The target is UPF0342 protein STH1710 from Bacillota, possibly a single domain of it: MYDHAHSLARALKESQEYKSFQAAREKIKGKPAAEQMIADFHKRQMELQAEVLQGKELTQEQKEGLERLYNVLIQDLDIRDYLMAEQRLGTLLSDVYKIIGEAVDVDLPFTK

The starting antibody Fv, numbered sequentially along each chain, is: VH: QVQLQQPGTDLVKPGASVKLSCKASGYLYLMDAIHWVKQRPGQGLEWIGNIKFFLDLTNQNEKFKNKATLTVDKSSSTAYMHLSSLTSEDSAVYYCAIGQFLLEYWGQGTTLTVSS VL: DIVMTQSQKFMSTSVGDRVSVTCKASQNIRNDLAWYQQKPGQSPKALIYSSSTRHSGVPDRFTGSGSGTDFTLTISDVQSEDLTEYFCEQSYGGKSTFGGGTKLEIK

Folding the sequences together gives this model.
Amino acid sequence: MYDHAHSLARALKESQEYKSFQAAREKIKGKPAAEQMIADFHKRQMELQAEVLQGKELTQEQKEGLERLYNVLIQDLDIRDYLMAEQRLGTLLSDVYKIIGEAVDVDLPFTK
Amino acid sequence: QVQLQQPGTDLVKPGASVKLSCKASGYLYLMDAIHWVKQRPGQGLEWIGNIKFFLDLTNQNEKFKNKATLTVDKSSSTAYMHLSSLTSEDSAVYYCAIGQFLLEYWGQGTTLTVSS
Amino acid sequence: DIVMTQSQKFMSTSVGDRVSVTCKASQNIRNDLAWYQQKPGQSPKALIYSSSTRHSGVPDRFTGSGSGTDFTLTISDVQSEDLTEYFCEQSYGGKSTFGGGTKLEIK
């Protein structure tokens, strides 16, 4: 088990997605304004995602506000590249997690 | 990984309207947009506009403002483009594509023929 | 409106050659430039984004360069399957425009 987990971890660290994320993160490192803007955007995304999960419709102002914030962020090329690389790595990790979850099928209580 | 499914062909008469569909499958991000692209036979690519799949916010080429209307039905994961007042100039392949900074995944395209 | 110009509609080349496709923007678009390949009867495929970053699975023989207004897609060691059409696309400011396309043909 642990040998395969270490092999997966090594493959993830060697992926183009991880390398691109590392490079993008290094450009943001030491720029506290950029780091804060990214954190504020993620916080806003999480807040709106929570409202959607509660079954709420987002208001027009919430939708437009999120778009305006996003458009401001991506005017900085280092922030744009960070967000792009973060999303691509996030997709890779999500795909790996889905493969593992399907293989181990932890949803056993649903019987016939 | 996102897949976009479009009907292969549609045949309509001049003056009519049509609603082209683009069904998305796979994981979609909050800021993902569905883009629509027109290509007439032997011609280049022409961007019509986009719609943010979850936000219902549109951005559109001014040339198509009175021709195309973009909508999304989240319950069916389907984007739609409504084309009105069809003429022979509207005969083209219409692609949908998805992404934020790149038209990363493309549908197969719908060939629309406007013929008397 | 941002106009994207691919000044050569057709370019002749040979398998094994190096060819460069150019694209010019009517204003500064930073590096918000993508390249697409389209084979006859197929939908476009993404090649390059952010001017020079290869999309996943794109061969190393495709390279993108440029920023601001002048952009280049370079294909080294041209293969027979590369003899098709290429489009640039800008996405600066949230609205996209495509160049007119450049078809690579056998010399």

Every structure and binding outcome here comes from computation rather than experiment.

In silico, heavy-chain L55E should lower affinity for the target. The CDR-H2 leucine rests against the target's K63. Glutamate keeps that contact but brings its negative charge close to the target's E67, so repulsion is the likely cost. The leucine stays.

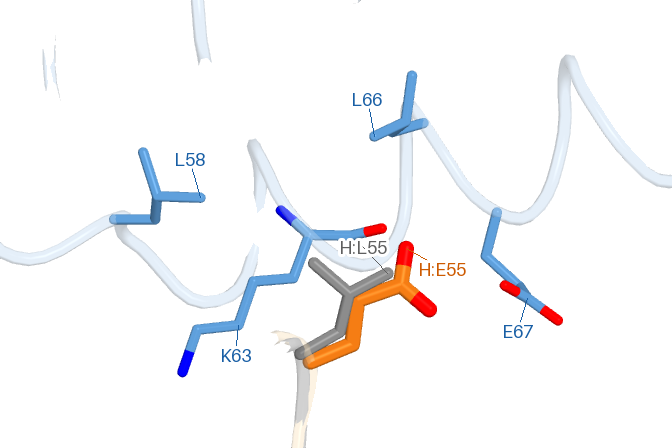
Heavy-chain L55E near the target's K63, L66 and E67, with the old side chain gray, the new one orange and target residues blue. Each close-up shows one of several predicted models, with close polar atoms joined by dashes; the text follows the consensus of the predictions, so the two can differ.

Where light-chain R30Y is made, predicted affinity is preserved. The CDR-L1 arginine hydrogen-bonds to the backbone of the target's Q75 and lies against L77, but sits near the like-charged R80. Tyrosine makes no lasting contact, and the pose shifts. Relief from repulsion may offset the lost contacts. The mutation is not kept.

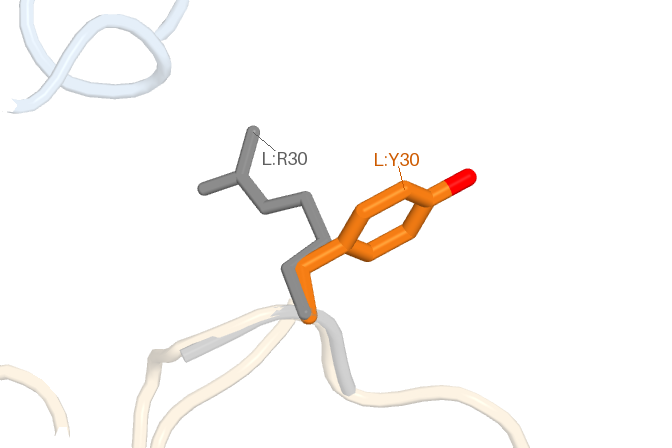
Light-chain R30Y, with the old binder laid onto the new pose and no target residue close enough to draw.

Carrying light-chain R30K, the binder is expected to bind like the best design so far, still the starting one. Lysine retains the charge but only grazes the target's Q75, and the pose again shifts. With both replacements tolerated, the arginine's contacts appear dispensable, though it stays in place.

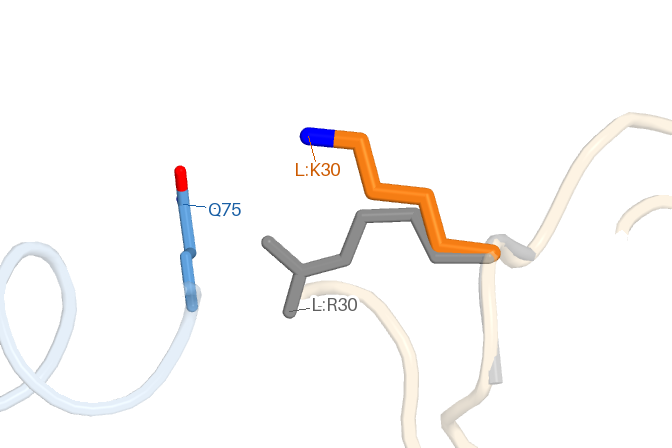
Light-chain R30K beside the target's Q75, with the old binder laid onto the new pose.

Heavy-chain F101L should not alter modelled affinity. The CDR-H3 phenylalanine sits among the target's Y70, I74, R80 and M84. Leucine gives up Y70, which heavy-chain Q100 now leans against, and holds the rest. This largely nonpolar patch seems not to need an aromatic ring. The mutant is set aside.

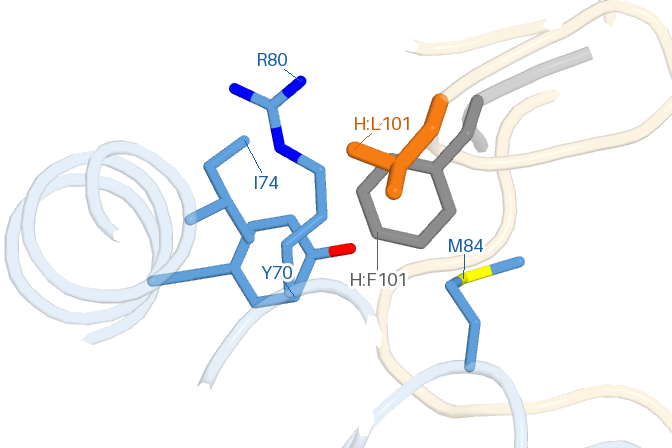
Heavy-chain F101L among the target's Y70, I74, R80 and M84.

With heavy-chain K52R, predicted affinity climbs. Lysine and arginine both form a salt bridge from CDR-H2 to the target's E67, so the contacts alone do not explain the gain. Arginine's flat guanidinium group may meet the carboxylate with better geometry. This mutant becomes the best design so far.

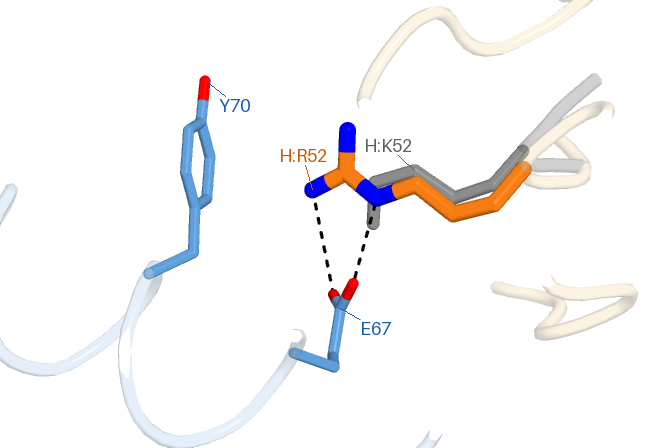
Heavy-chain K52R beside the target's E67 and Y70.

Carrying light-chain S50N, the binder is predicted to match the K52R design. In that design the CDR-L2 serine only brushes the target's R80, D81 and M84. Asparagine reaches L77 and hydrogen-bonds to R80. However, light-chain N31 loses its own bond to that arginine and light-chain Y49 lets go of the target's R88, which suggests an even trade. Serine is retained.

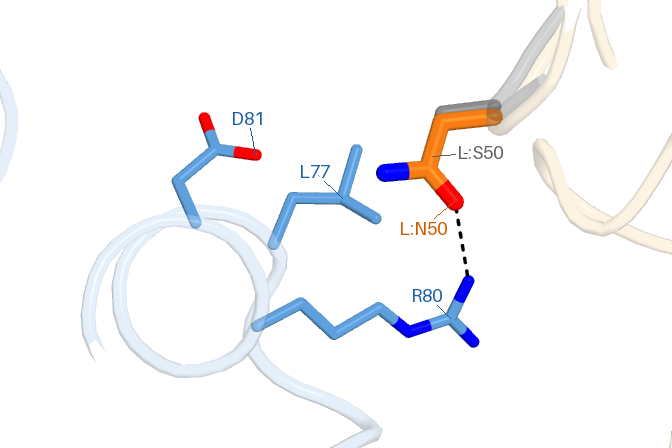
Light-chain S50N near the target's L77, R80 and D81, with the old binder laid onto the new pose.

In silico, heavy-chain D56M should leave affinity about where it is. The CDR-H2 aspartate forms a salt bridge with the target's K63, whereas methionine finds no steady partner. The bridge seems to be worth little, as is common for ion pairs exposed to water. The mutation is dropped.

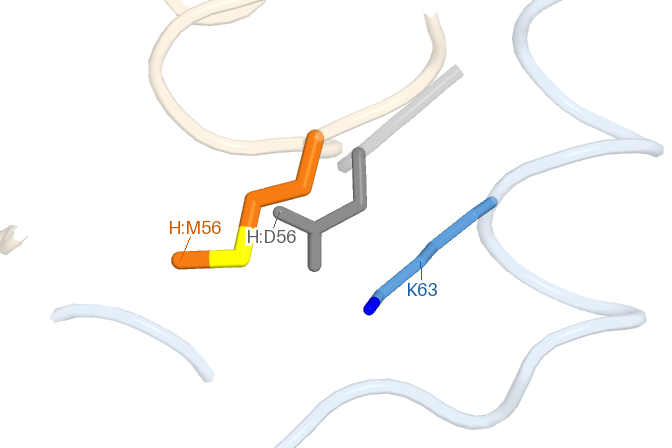
Heavy-chain D56M near the target's K63.

Where light-chain N31Q is made, computed affinity holds steady. The longer CDR-L1 amide exchanges a hydrogen bond to the target's R80 for contact with L77, and light-chain Y49 again parts from the target's R88. Neither lost interaction looks essential on this evidence. Asparagine stays.

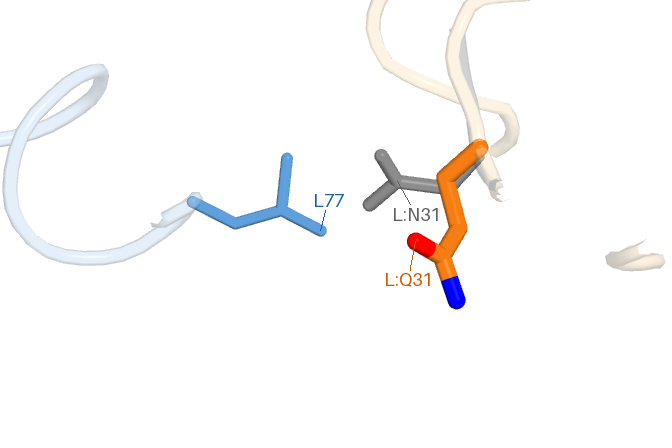
Light-chain N31Q beside the target's L77, with the old binder laid onto the new pose.

Carrying heavy-chain D56E, the binder is expected to bind about as well as the best design so far. Glutamate keeps the negative charge yet loses the bridge to the target's K63 and ends up near the target's acidic E57. As with methionine, the indifference suggests that this position contributes little. Aspartate remains.

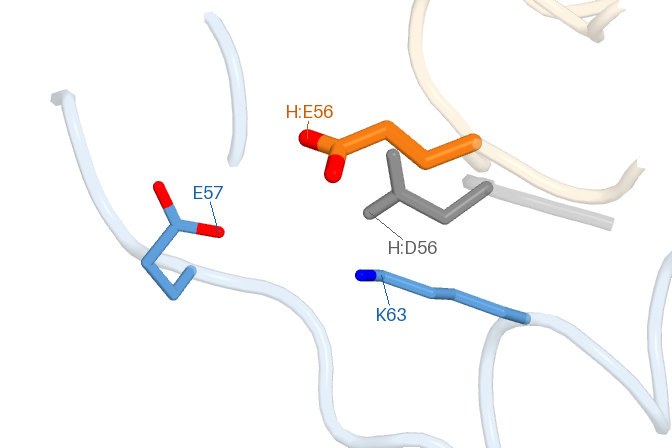
Heavy-chain D56E with the target's E57 and K63.

Light-chain Y49W should make no real difference to predicted affinity. This framework tyrosine lies against the target's M84 and R88 and hydrogen-bonds to the latter. Tryptophan loses the bond but extends the packing to the target's D81, to which light-chain S50 now hydrogen-bonds. The broader ring plausibly compensates for the missing hydroxyl, but the mutation is not adopted.

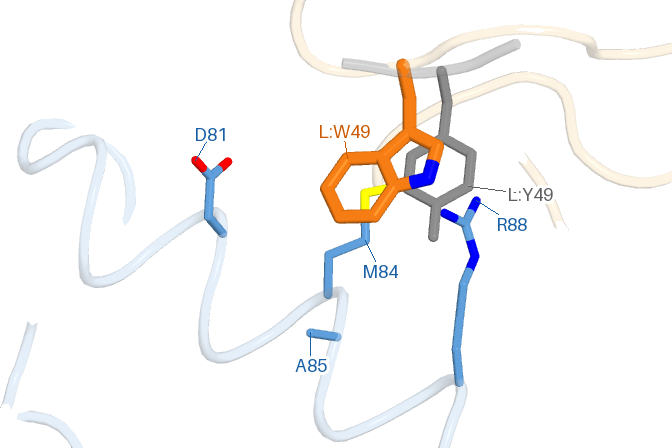
Light-chain Y49W against the target's D81, M84, A85 and R88.

Where heavy-chain L30F, L55E, L57V and F101S are made together, predicted affinity slips. In CDR-H1, phenylalanine extends the leucine's contacts with the target's Q45 and L66 to L48, Q49 and V52. In CDR-H2, glutamate again approaches the target's E67, and the shorter valine no longer reaches E64. In CDR-H3, serine abandons the target's Y70, R80 and M84.

L55E is already unfavorable alone in the starting design, and emptying the CDR-H3 patch probably adds to the cost, although the effects cannot be separated here. None of these mutations is carried forward.

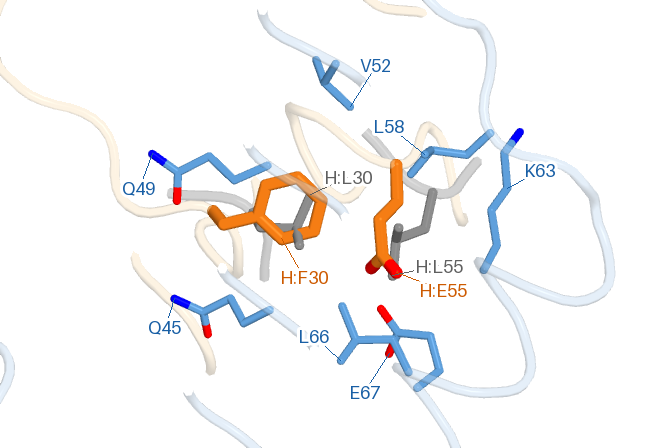
Heavy-chain L30F and L55E with the target's Q45, Q49, V52, K63, L66 and E67.

Carrying heavy-chain Y27F, the binder is modelled to bind like the best design so far. Either CDR-H1 ring rests against the target's C-terminal K112, so the hydroxyl appears to add little in this pose. Tyrosine is kept.

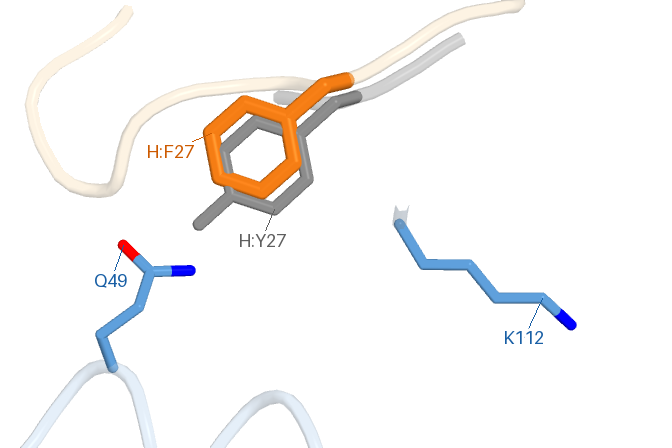
Heavy-chain Y27F near the target's Q49 and K112.

In silico, heavy-chain Y29N, L30I, F54W and F101L together should raise affinity for the target. The CDR-H1 tyrosine touches the target's Q87 and hydrogen-bonds to T91, while its asparagine replacement bonds to Q45 instead. Next to it, isoleucine keeps the target's Q45 and L66, adds L48, Q49 and V52, and hydrogen-bonds to Q49 through its backbone. Heavy-chain Y27 and the backbone of heavy-chain L28 also engage that glutamine.

In CDR-H2, tryptophan takes over the phenylalanine's contact with the target's V52. In CDR-H3, leucine holds the target's Y70, R80 and M84 and adds I74. A closer fit of CDR-H1 along the helix bearing the target's Q45 to V52 is a plausible source of the gain, but no single mutation can be credited, and F101L alone is neutral in the starting design. The whole set joins K52R in the best design so far.

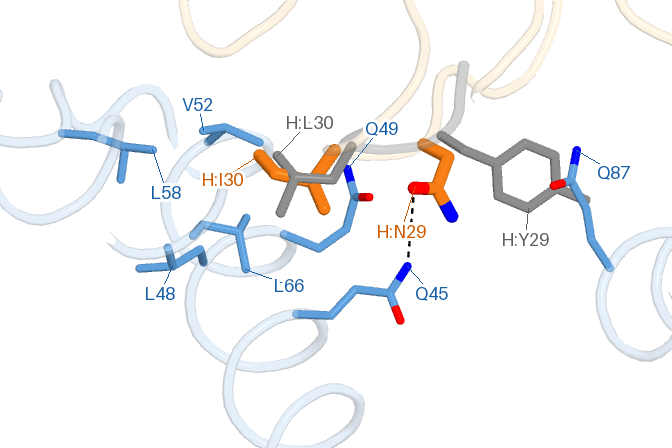
Heavy-chain L30I and Y29N with the target's Q45, L48, Q49, V52, L66 and Q87.

Where heavy-chain L28F is made, computed affinity is preserved. The leucine's link to the target's Q49 is a backbone hydrogen bond, and phenylalanine leaves only a glancing contact there. That bond apparently matters little by itself. Leucine stays.

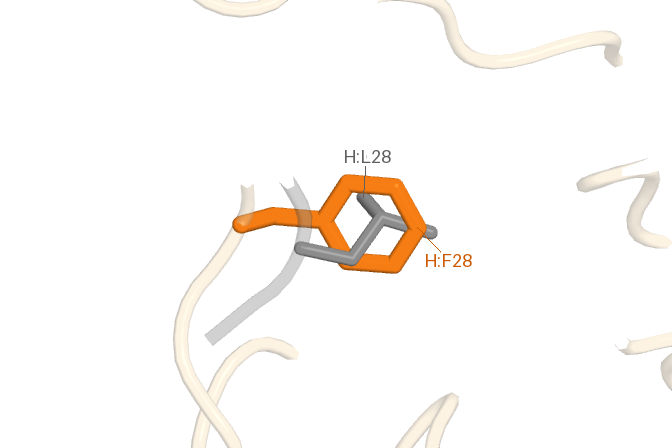
Heavy-chain L28F, with no target residue close enough to draw.

Carrying heavy-chain L28P, D56N and Y105L with light-chain R30K, the binder is predicted to bind worse than the best design so far. Proline loses the backbone bond to the target's Q49, and heavy-chain Y27 detaches from that residue too. Asparagine gives up the bridge to the target's K63, the CDR-H3 leucine loses a faint touch on T91, and lysine only skims Q75 and L77.

R30K and other replacements of heavy-chain D56 are tolerated singly in earlier designs, so suspicion falls on proline, whose rigid backbone could distort CDR-H1. No mutant tests it alone, and the set is discarded.

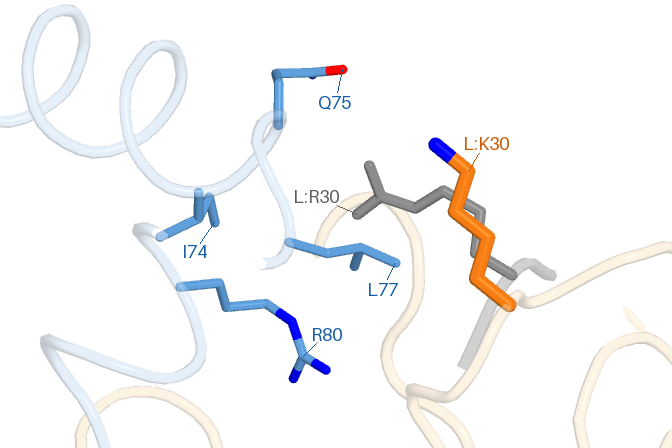
Light-chain R30K near the target's I74, Q75, L77 and R80.

Heavy-chain L57N and L101P, combined with light-chain N31Y and H55Y, should sharply lower predicted affinity. The CDR-H2 leucine lies across the target's K63, E64 and E67, whereas asparagine scarcely reaches E67. Proline in CDR-H3 keeps the target's R80 and M84 but loses Y70 and I74. The CDR-L1 tyrosine trades a hydrogen bond to the target's R80 for contact with L77, and the CDR-L2 tyrosine still touches R88 but lacks the histidine's hydrogen bond.

Heavy-chain Y27 and L28 also lose the target's Q49. The drop may reflect several contact regions weakening at once, and none of the mutations is kept.

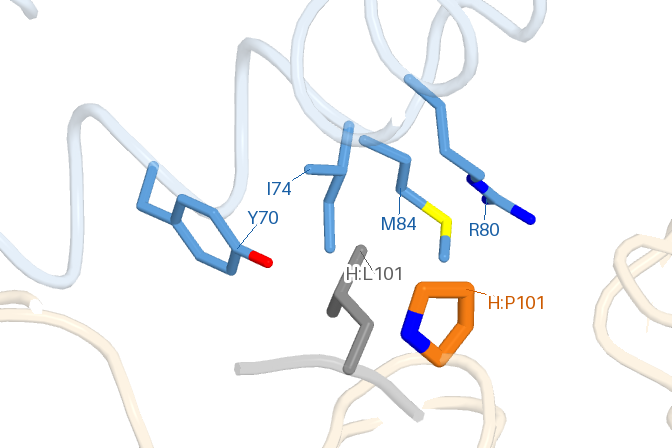
Heavy-chain L101P with the target's Y70, I74, R80 and M84.

The best design overall carries heavy-chain Y29N, L30I, K52R, F54W and F101L with the light chain unchanged. It has a confidently modelled interface and is predicted to bind far better than the start: VH: QVQLQQPGTDLVKPGASVKLSCKASGYLNIMDAIHWVKQRPGQGLEWIGNIRFWLDLTNQNEKFKNKATLTVDKSSSTAYMHLSSLTSEDSAVYYCAIGQLLLEYWGQGTTLTVSS VL: DIVMTQSQKFMSTSVGDRVSVTCKASQNIRNDLAWYQQKPGQSPKALIYSSSTRHSGVPDRFTGSGSGTDFTLTISDVQSEDLTEYFCEQSYGGKSTFGGGTKLEIK

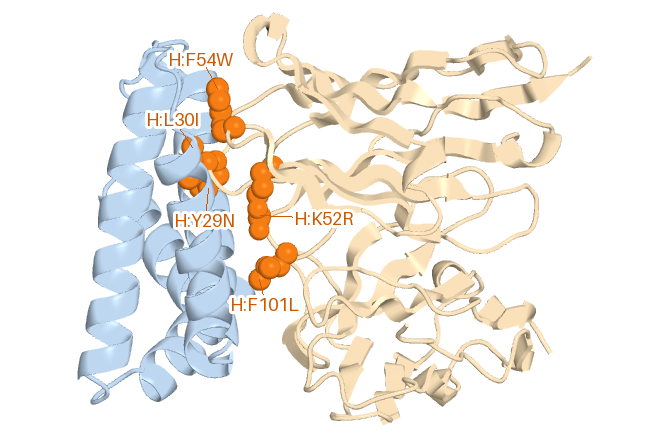
The final complex, with the target pale blue, the binder pale orange and the side chains that differ from the start as orange spheres.

The predictions favor a binder that covers the target's nonpolar patches and complements the charges beside them. In CDR-H1, heavy-chain I30 and M31 cover the target's F41, L48, V52, L66 and Y70, while heavy-chain Y27 and N29 supply hydrogen bonds to the target's Q49 and Q45. In CDR-H3, heavy-chain position 101 suits a sizeable hydrophobic side chain, leucine or phenylalanine, against the target's Y70, I74, R80 and M84.

The clearest single preference is arginine over lysine at heavy-chain position 52, facing the target's E67, with leucines retained nearby at heavy-chain 55 and 57. Acidic light-chain D32 and heavy-chain E104 pair with the target's R80 and R88, though neither is tested by mutation. Heavy-chain 56 and light-chain 30, 31, 49 and 50 tolerate the single replacements tried without any predicted gain.

The predictions argue most directly against glutamate at heavy-chain 55, close to the target's E67. Proline at heavy-chain 28 or 101, serine at heavy-chain 101, and valine or asparagine at heavy-chain 57 are also best avoided, although that evidence comes only from combined mutants.